# Computed Effects of Residue Replacements in a Nanobody Against a *Sphingomonas* HTH iclR-type Domain

The target is the HTH iclR-type domain-containing protein from *Sphingomonas*. Residues are numbered sequentially along each chain as shown.

Target sequence: MLPKELFAEPGWDLLLELFVADSNGHRLTARDVSDRANIPPTVLSRWLIHLTEIGFIVGDGDGNLDDLLTLSGKALDSIESVMSKANDLREAVS

Starting nanobody, the first template: QVQLVESGGGSVQAGGSLRLSCAASGKTSIIKTLGWFRQAPGKEREGVAALKIRSRSTYYADSVKGRFTVSLDNAKNTVYLQMNSLKPEDTALYYCAAMLWQIGSPLNPKGYTYWGQGTQVTVSA

A model of the two together, with the target as the first chain:
């Protein structure tokens, strides 16, 4: 289950950009995520700290905008669970 | 998630040397930068030295360049601050801190997430 604060716009947008890129076999830097999700770097840094602390992402360098970001298995499982539940709700309503 | 414990503080006469240690424990794999900060009574906390763990790049305040050296023992998850040619103005409470993502300068305390309790350094004239 994703923490409730991650459904705030920047946190979810960040996770979705990484999830979509991972599904397509691509890796994004922190800078790529900032650009694609339209998240200012200062706001991005705060989200990256939080996501790192909860074990959702790993950066591959010195902790700057050039780091390639990887979603953890825990993050992937959590995102997929949210997507599955949303799909189940759509089907139940139809 | 990360604990930092400083040691090695004490009293020394001007011109002397001290070596501070900071042992990191817990989820240390998320740490990207380790920094040393100090705060004297009535003054703001200021950056002294920092080390980026992966690149081993080091950063020093102008006031300590050539006198202080930061180093890392990765096997022990321990960062050191070697302080030589100490002056009375180096007297302060010294803190170790850990940064997960660089927000600004490695010497800016606002970018650091985890902090130790501090160890006192007193330099007599």
């Amino acid at each position: 289950m994703l923490p409730k604060e991650l459904f705030a716009e920047p946190g979810w947008d960040l996770l979705l950009e990484l999830f979509v890129a991972d599904s397509n076999g691509h890796r994004l830097t922190a800078r790529d995520v900032s650009d694609r999700a339209n998240i200012p770097p200062t706001v991005l840094s705060r989200w990256l700290i939080h996501l790192t602390e909860i074990g959702f992402i790993v950066g591959d360098g010195d902790g700057n905008l050039d780091d390639l970001l990887t979603l953890s298995g825990k993050a992937l499982d959590s995102i997929e669970s949210v997507m599955s539940k949303a799909n189940d709700l759509r089907e139940a309503v139809s | 998630q990360v604990q930092l414990v400083e040691s090695g503080g004490g009293s020394v006469q001007a011109g002397g040397s001290l070596r501070l240690s900071c042992a990191a424990s817990g989820k240390t794999s998320i740490i990207k930068t380790l920094g040393w900060f100090r705060q004297a009574p009535g003054k703001e906390r200021e950056g002294v030295a920092a080390l980026k763990i992966r690149s081993r790049s080091t950063y020093y305040a102008d006031s300590v360049k050539g006198r202080f050296t930061v180093s890392l023992d990765n096997a022990k998850n321990t960062v050191y601050l070697q302080m030589n040619s100490l002056k009375p103005e180096d007297t302060a409470l010294y803190y170790c801190a850990a940064m997960l993502w660089q927000i600004g300068s490695p010497l800016n305390p606002k970018g650091y997430t985890y902090w130790g309790q501090g160890t006192q350094v007193t330099v007599s004239a």

All structures and binding effects described here are computed predictions; none has been measured.

## 1. L100F

Where L100F is made in CDR3, this binder's predicted affinity slips by a large margin, and the template is kept. In the template, the binder's Leu100 sits against the target's Ile49, Thr52 and Glu53, on a helix. With Phe100 the model no longer settles on a reliable placement, so there are no new contacts to compare. A likely reason is size: the aromatic ring is bulkier than leucine's side chain and may not fit the same space.

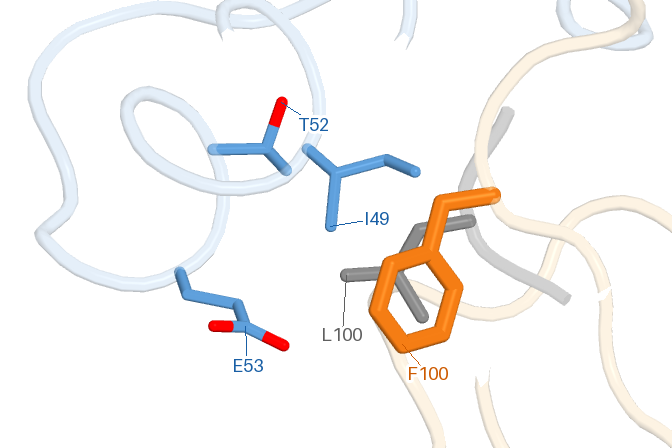
Close-up of L100F, with the old side chain in gray, the new one in orange and the target's Ile49, Thr52 and Glu53 in blue. The close-ups each come from a single predicted structure, whose polar contacts are dashed; the discussion ignores those that don't recur across predictions.

## 2. R54K and L100D

On R54K in CDR2 together with L100D in CDR3: the pair is predicted to weaken affinity for the target severely, and neither replacement is carried forward. The binder's Arg54 uses its side chain to hydrogen-bond the backbone of the target's Asp60, and lies against Asp60 and Gly61. Leu100 has the helix contacts described above. The modelled complex loses its definition, leaving both new residues without a dependable position. Lysine keeps the positive charge, whereas aspartate puts a negative charge near the target's Glu53 and beside the greasy Ile49, a probable source of trouble. The pair was not separated, so the share of each is unknown.

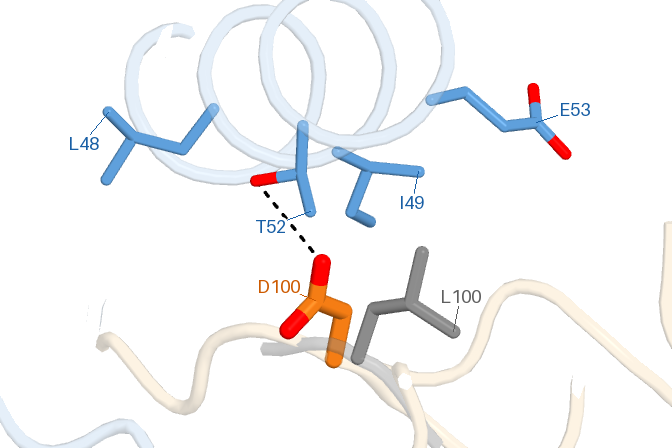
Close-up of L100D, with the target's Leu48, Ile49, Thr52 and Glu53.

## 3. K32N and R54Q

With K32N in CDR1 and R54Q in CDR2, predicted binding to the target gets much worse, and the template stands. The binder's Lys32 reaches the backbone of the target's Gly59 and Gly61 through side-chain hydrogen bonds and rests on Asp62 and Gly63. Arg54 makes its own hydrogen bond to the backbone of Asp60. Neither Asn32 nor Gln54 can be placed with confidence. Both replacements remove a positive charge from a stretch of target that holds Asp60 and Asp62, which plausibly costs attraction. Which loss matters more cannot be told from this design.

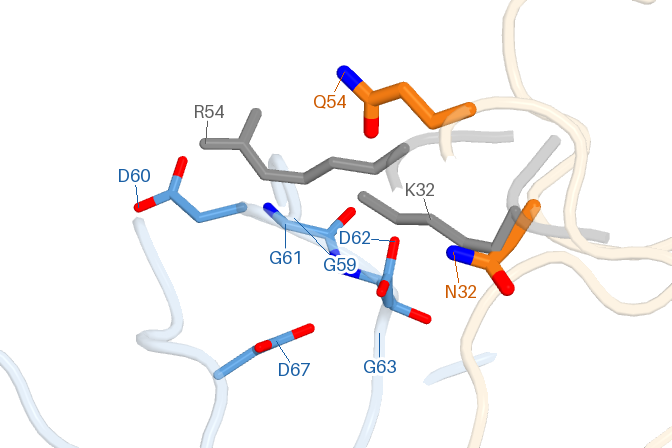
Close-up of K32N and R54Q, with the target's Gly59, Asp60, Gly61, Asp62, Gly63 and Asp67.

## 4. W101F and I103V

For the variant with W101F and I103V, both in CDR3, the interface with the target is predicted to bind far worse, and the template remains in place. The binder's Trp101 covers a broad patch of the target, namely Leu48, Ile49, Gly59, Gly63, Asp67 and Leu69, and hydrogen-bonds Thr52. Ile103 touches Ser45. The variant yields no trustworthy arrangement of either new side chain. Both are smaller than the residues they replace, and phenylalanine cannot make tryptophan's side-chain hydrogen bond, so lost coverage is a reasonable inference. The two effects remain entangled.

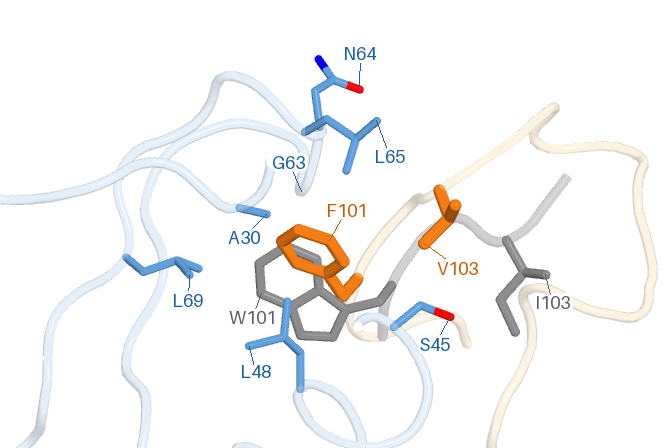
Close-up of W101F and I103V, with the target's Ala30, Ser45, Leu48, Gly63, Asn64, Leu65 and Leu69.

## 5. K32R

Where K32R is made in CDR1, this binder's predicted affinity climbs plainly, and Arg32 enters the template. Like the lysine before it, the binder's Arg32 hydrogen-bonds the backbone of the target's Gly59 and Gly61 through its side chain and lies on Asp62 and Gly63. Nearby, the binder's Ile30 now also meets Glu53, Arg54 adds a hydrogen bond to the backbone of Gly59, and Leu100 gives up its contact with Glu53. Arginine keeps the positive charge while offering more hydrogen-bonding groups, which may suit this acidic, backbone-rich surface better.

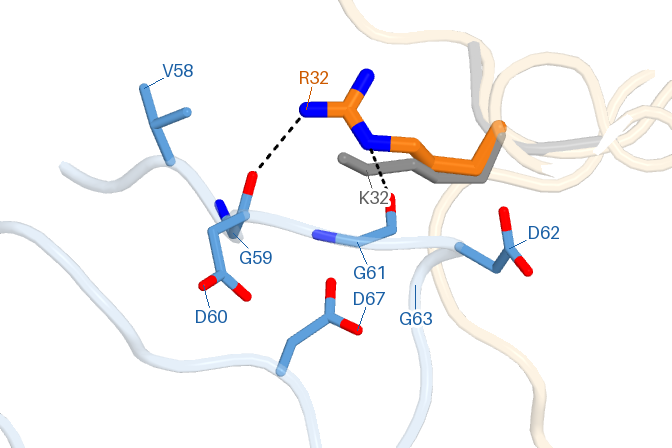
Close-up of K32R, with the target's Val58, Gly59, Asp60, Gly61, Asp62, Gly63 and Asp67.

## 6. T113D

On T113D in CDR3: the replacement is predicted to weaken affinity for the target severely, and Thr113 stays. In the template this binder residue has only marginal contact with the target's Ile49 and Glu53. The Asp113 variant gives no dependable pose. Aspartate would bring a negative charge close to the negatively charged Glu53, so repulsion is a likely cause even though the original contact is slight.

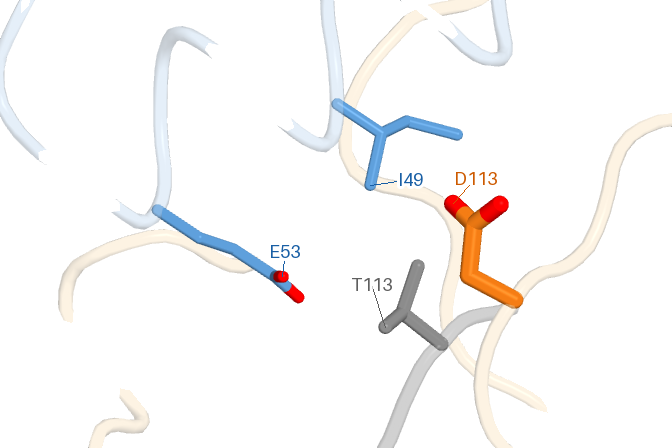
Close-up of T113D, with the target's Ile49 and Glu53.

## 7. S55E

With S55E in CDR2, predicted binding to the target gets much worse, and the template is unchanged. The binder's Ser55 holds the target's Asp62 in two ways, with one hydrogen bond from its backbone and another from its side chain. Once glutamate is there, the modelled interface is too uncertain to read. Glutamate is larger than serine and negatively charged, and both properties seem ill suited to a place beside Asp62.

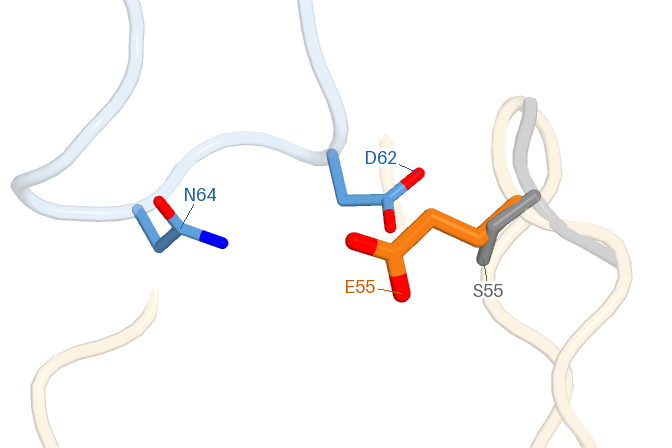
Close-up of S55E, laid onto the template's pose, with the target's Asp62 and Asn64.

## 8. S55Q

For the S55Q variant, the interface with the target is predicted to bind far worse, and Ser55 is retained. The contacts at stake are the same two hydrogen bonds to the target's Asp62, and again no convincing placement emerges. Glutamine is uncharged and can hydrogen-bond, so charge repulsion cannot account for this result. Its greater length is the more probable problem.

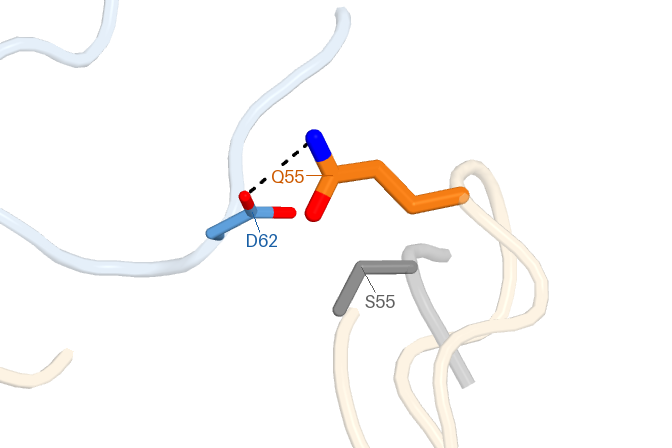
Close-up of S55Q, with the target's Asp62.

## 9. S55G

Where S55G is made, this binder's predicted affinity slips by a large margin, and the template keeps its serine. Glycine adds no bulk, but it has no side chain with which to hydrogen-bond the target's Asp62. The model does not show reliably whether the backbone hydrogen bond survives. The missing hydroxyl is a plausible reason for the loss, perhaps together with glycine's added flexibility.

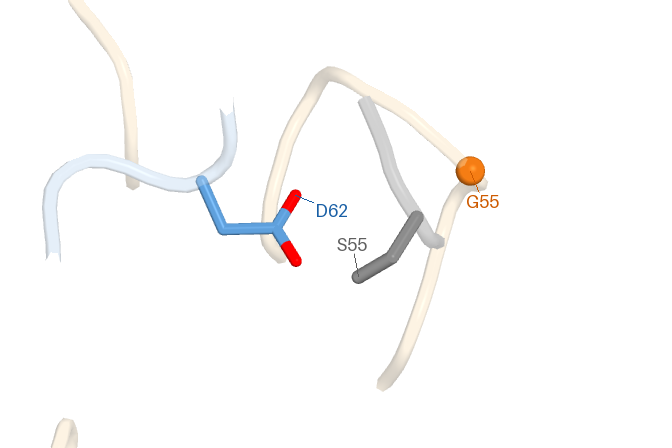
Close-up of S55G, with the target's Asp62.

## 10. T33N

On T33N in CDR1: the replacement is predicted to weaken affinity for the target severely, and Thr33 stays in the template. This binder residue only grazes the target's Asp62, and Asn33 leaves the complex without a well-defined pose. So small a contact does not explain so large a fall. Asparagine is polar like threonine, and the cause may lie within the binder's own loop, though nothing here shows that.

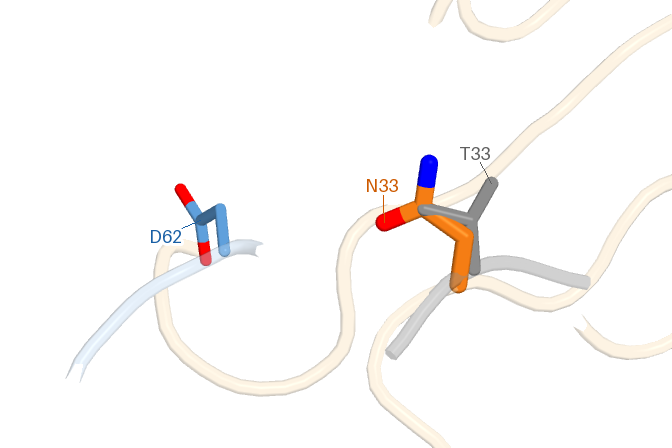
Close-up of T33N, with the target's Asp62.

## 11. T113G

With T113G in CDR3, predicted binding to the target gets worse, plainly but less drastically than with T113D, and the template is kept. Here the model does hold together. Gly113 has no lasting contact with the target, so threonine's faint touch on Ile49 and Glu53 is gone. Elsewhere, the binder's Lys52 gains a hydrogen bond to the backbone of Asp62, and Leu100 meets Glu53. Those gains do not rescue the design, and the contacts alone do not explain why. Extra loop flexibility from glycine is one possibility.

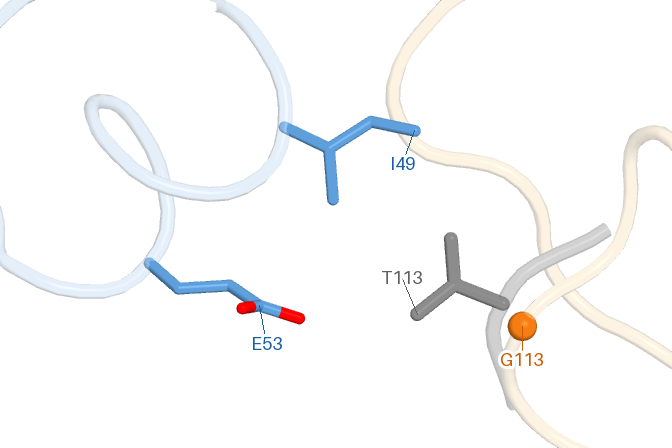
Close-up of T113G, with the target's Ile49 and Glu53.

## 12. K27H and I103F

For the variant with K27H in CDR1 and I103F in CDR3, the interface with the target is predicted to bind better, a plain gain, and both replacements join the template. The binder's Lys27 had a side-chain hydrogen bond to the backbone of the target's Glu53, while His27 has no lasting contact. Position 103 changes in the other direction: isoleucine met only Ser45, whereas Phe103 covers Leu44, Ser45, Leu48 and Leu65. Lys52 also gains a hydrogen bond to the backbone of Asp62, and Arg54 loses the one to Gly59. The larger hydrophobic surface at 103 is the likelier source of the gain, but the pair was not split.

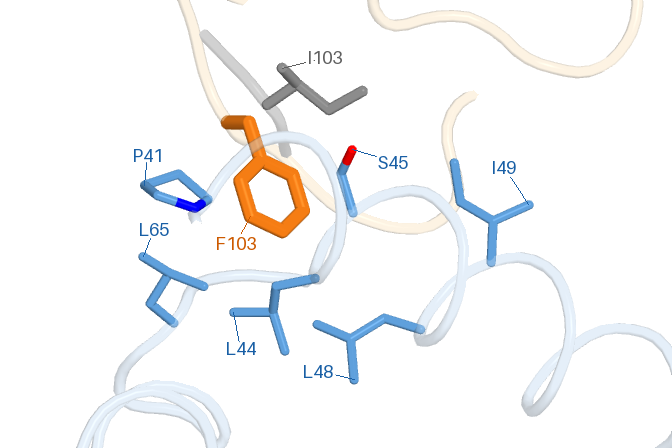
Close-up of I103F, with the target's Pro41, Leu44, Ser45, Leu48, Ile49 and Leu65.

## 13. F103I and Y114M

Where F103I and Y114M are made in CDR3, this binder's predicted affinity slips by a large margin, and the template stands. The first replacement restores the original isoleucine, giving up aromatic bulk near the target's Leu44, Leu48 and Leu65. The second removes the binder's Tyr114, whose side chain hydrogen-bonds Glu53; methionine has no hydroxyl to do so. No reliable pose remains for comparison. Either loss could contribute, and the design does not separate them.

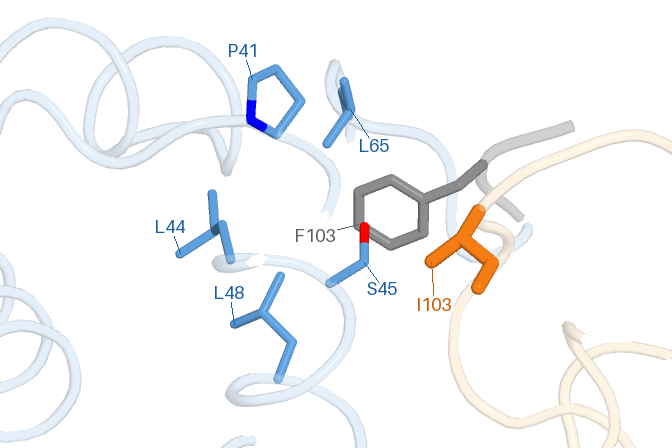
Close-up of F103I, with the target's Pro41, Leu44, Ser45, Leu48 and Leu65.

## 14. R54V, Q102N and T113R

On R54V in CDR2 with Q102N and T113R in CDR3: the trio is predicted to leave affinity for the target about as it was, and none of the three is carried forward. The binder's Val54 loses arginine's side-chain hydrogen bond to Asp60 but still touches Gly61, and its backbone now hydrogen-bonds Asp62. Asn102 keeps the backbone-to-backbone hydrogen bond with Gly63 that Gln102 had. Arg113 rests on Ile49 and forms a salt bridge with Glu53. Phe103 gains Pro41 and Asn64, while Arg32 loses its hydrogen bond to Gly59, Lys52 its bond to Asp62, and Trp101 a contact with Asn64. These gains and losses may simply offset one another.

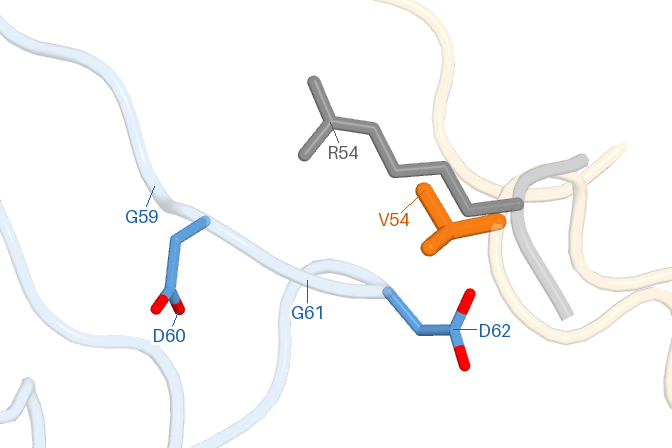
Close-up of R54V, with the target's Gly59, Asp60, Gly61 and Asp62.

## 15. I53T, R54V and Q102D

With I53T and R54V in CDR2 and Q102D in CDR3, predicted binding to the target gets plainly better, and all three replacements enter the template. The binder's residue 53 has no lasting contact with the target before or after. Val54 keeps only its contact with Gly61, without arginine's hydrogen bond to Asp60. Asp102 preserves the backbone-to-backbone hydrogen bond with Gly63. Phe103 reaches Pro41 and Asn64, while Lys52 loses its hydrogen bond to Asp62 and Trp101 its contact with Asn64. The contacts do not account for the improvement, and no single replacement can be credited.

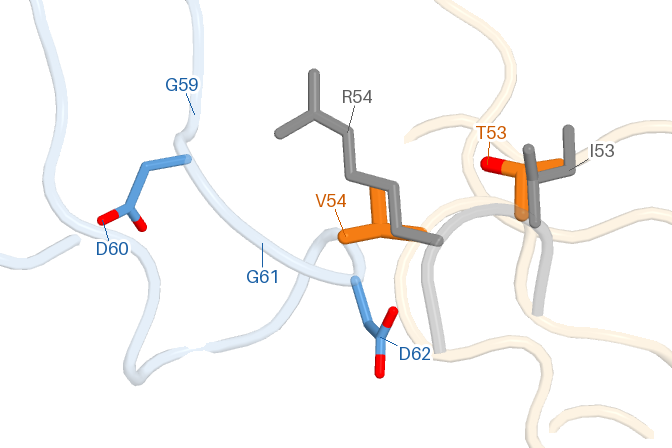
Close-up of R54V and I53T, with the target's Gly59, Asp60, Gly61 and Asp62.

## 16. F103Y and Y114N

For the variant with F103Y and Y114N in CDR3, the interface with the target is predicted to bind far worse, and the template is unchanged. The binder's Phe103 lies against Pro41, Leu44, Ser45, Leu48, Asn64 and Leu65 of the target, and Tyr114 hydrogen-bonds Glu53. Neither new residue takes up a dependable position. Tyr103 would add a polar hydroxyl in a largely hydrophobic setting, and Asn114 is much smaller than tyrosine. Either could do harm, and their effects are not separated.

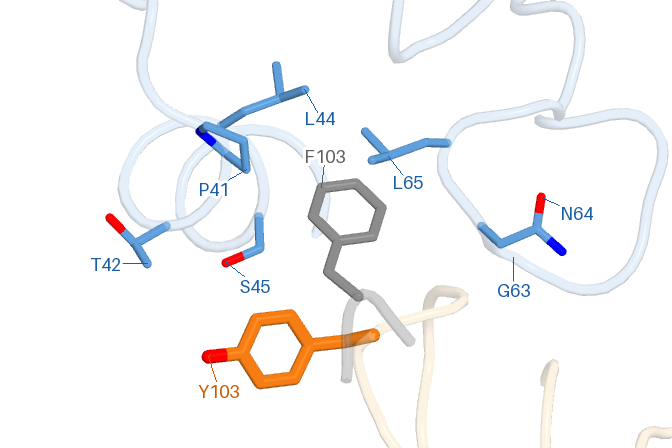
Close-up of F103Y, laid onto the template's pose, with the target's Pro41, Thr42, Leu44, Ser45, Gly63, Asn64 and Leu65.

## Resulting design

The best design overall is the template formed with I53T, R54V and Q102D, which also carries K27H, K32R and I103F. It is predicted to bind far better than the starting nanobody, with a confidently modelled interface. In it, the binder's Arg32 also forms a salt bridge with the target's Asp67.

Final nanobody sequence: QVQLVESGGGSVQAGGSLRLSCAASGHTSIIRTLGWFRQAPGKEREGVAALKTVSRSTYYADSVKGRFTVSLDNAKNTVYLQMNSLKPEDTALYYCAAMLWDFGSPLNPKGYTYWGQGTQVTVSA

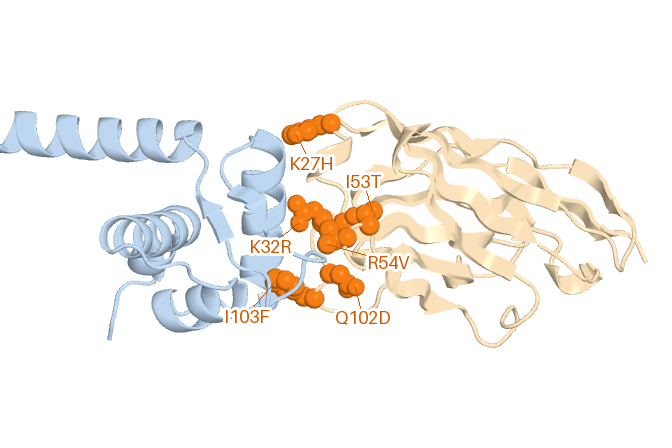
The whole final complex, with the target in pale blue, the binder in pale orange and the side chains that differ from the start as orange spheres.

## What this target wants from a binder

The predictions favor a hydrophobic CDR3 set against the target's helices, flanked by CDR1 and CDR2 residues that hold the loop from Gly59 to Gly63. At position 103, a large, purely hydrophobic aromatic looks best: phenylalanine arrives with a gain, and designs with valine, isoleucine or tyrosine there all fall, though always alongside a second replacement. Position 100 favors leucine; phenylalanine alone fails, and aspartate fails as part of a pair. Trp101 has the broadest contacts and is best kept, although its only test also altered position 103. Tyr114 likewise appears worth keeping for its hydrogen bond to Glu53, with the same reservation about paired changes.

Near the acidic loop, position 32 favors a long, positively charged side chain, and arginine outperforms lysine in a direct comparison. Position 55 has the clearest demand: serine, small and able to hydrogen-bond, since glutamate, glutamine and glycine each fail alone. Position 54 is more permissive, because valine is accepted in an improved design despite losing arginine's hydrogen bond. At 102, the backbone contact with Gly63 persists with glutamine, asparagine or aspartate.

Light contact does not mean freedom to change. Thr33 and Thr113 barely meet the target, yet T33N, T113D and T113G all lower predicted binding. Negative charge near Glu53 is best avoided, as is added bulk at positions 55 and 100. Arginine at 113 is tolerated within a trio, but its salt bridge with Glu53 brings no overall gain there.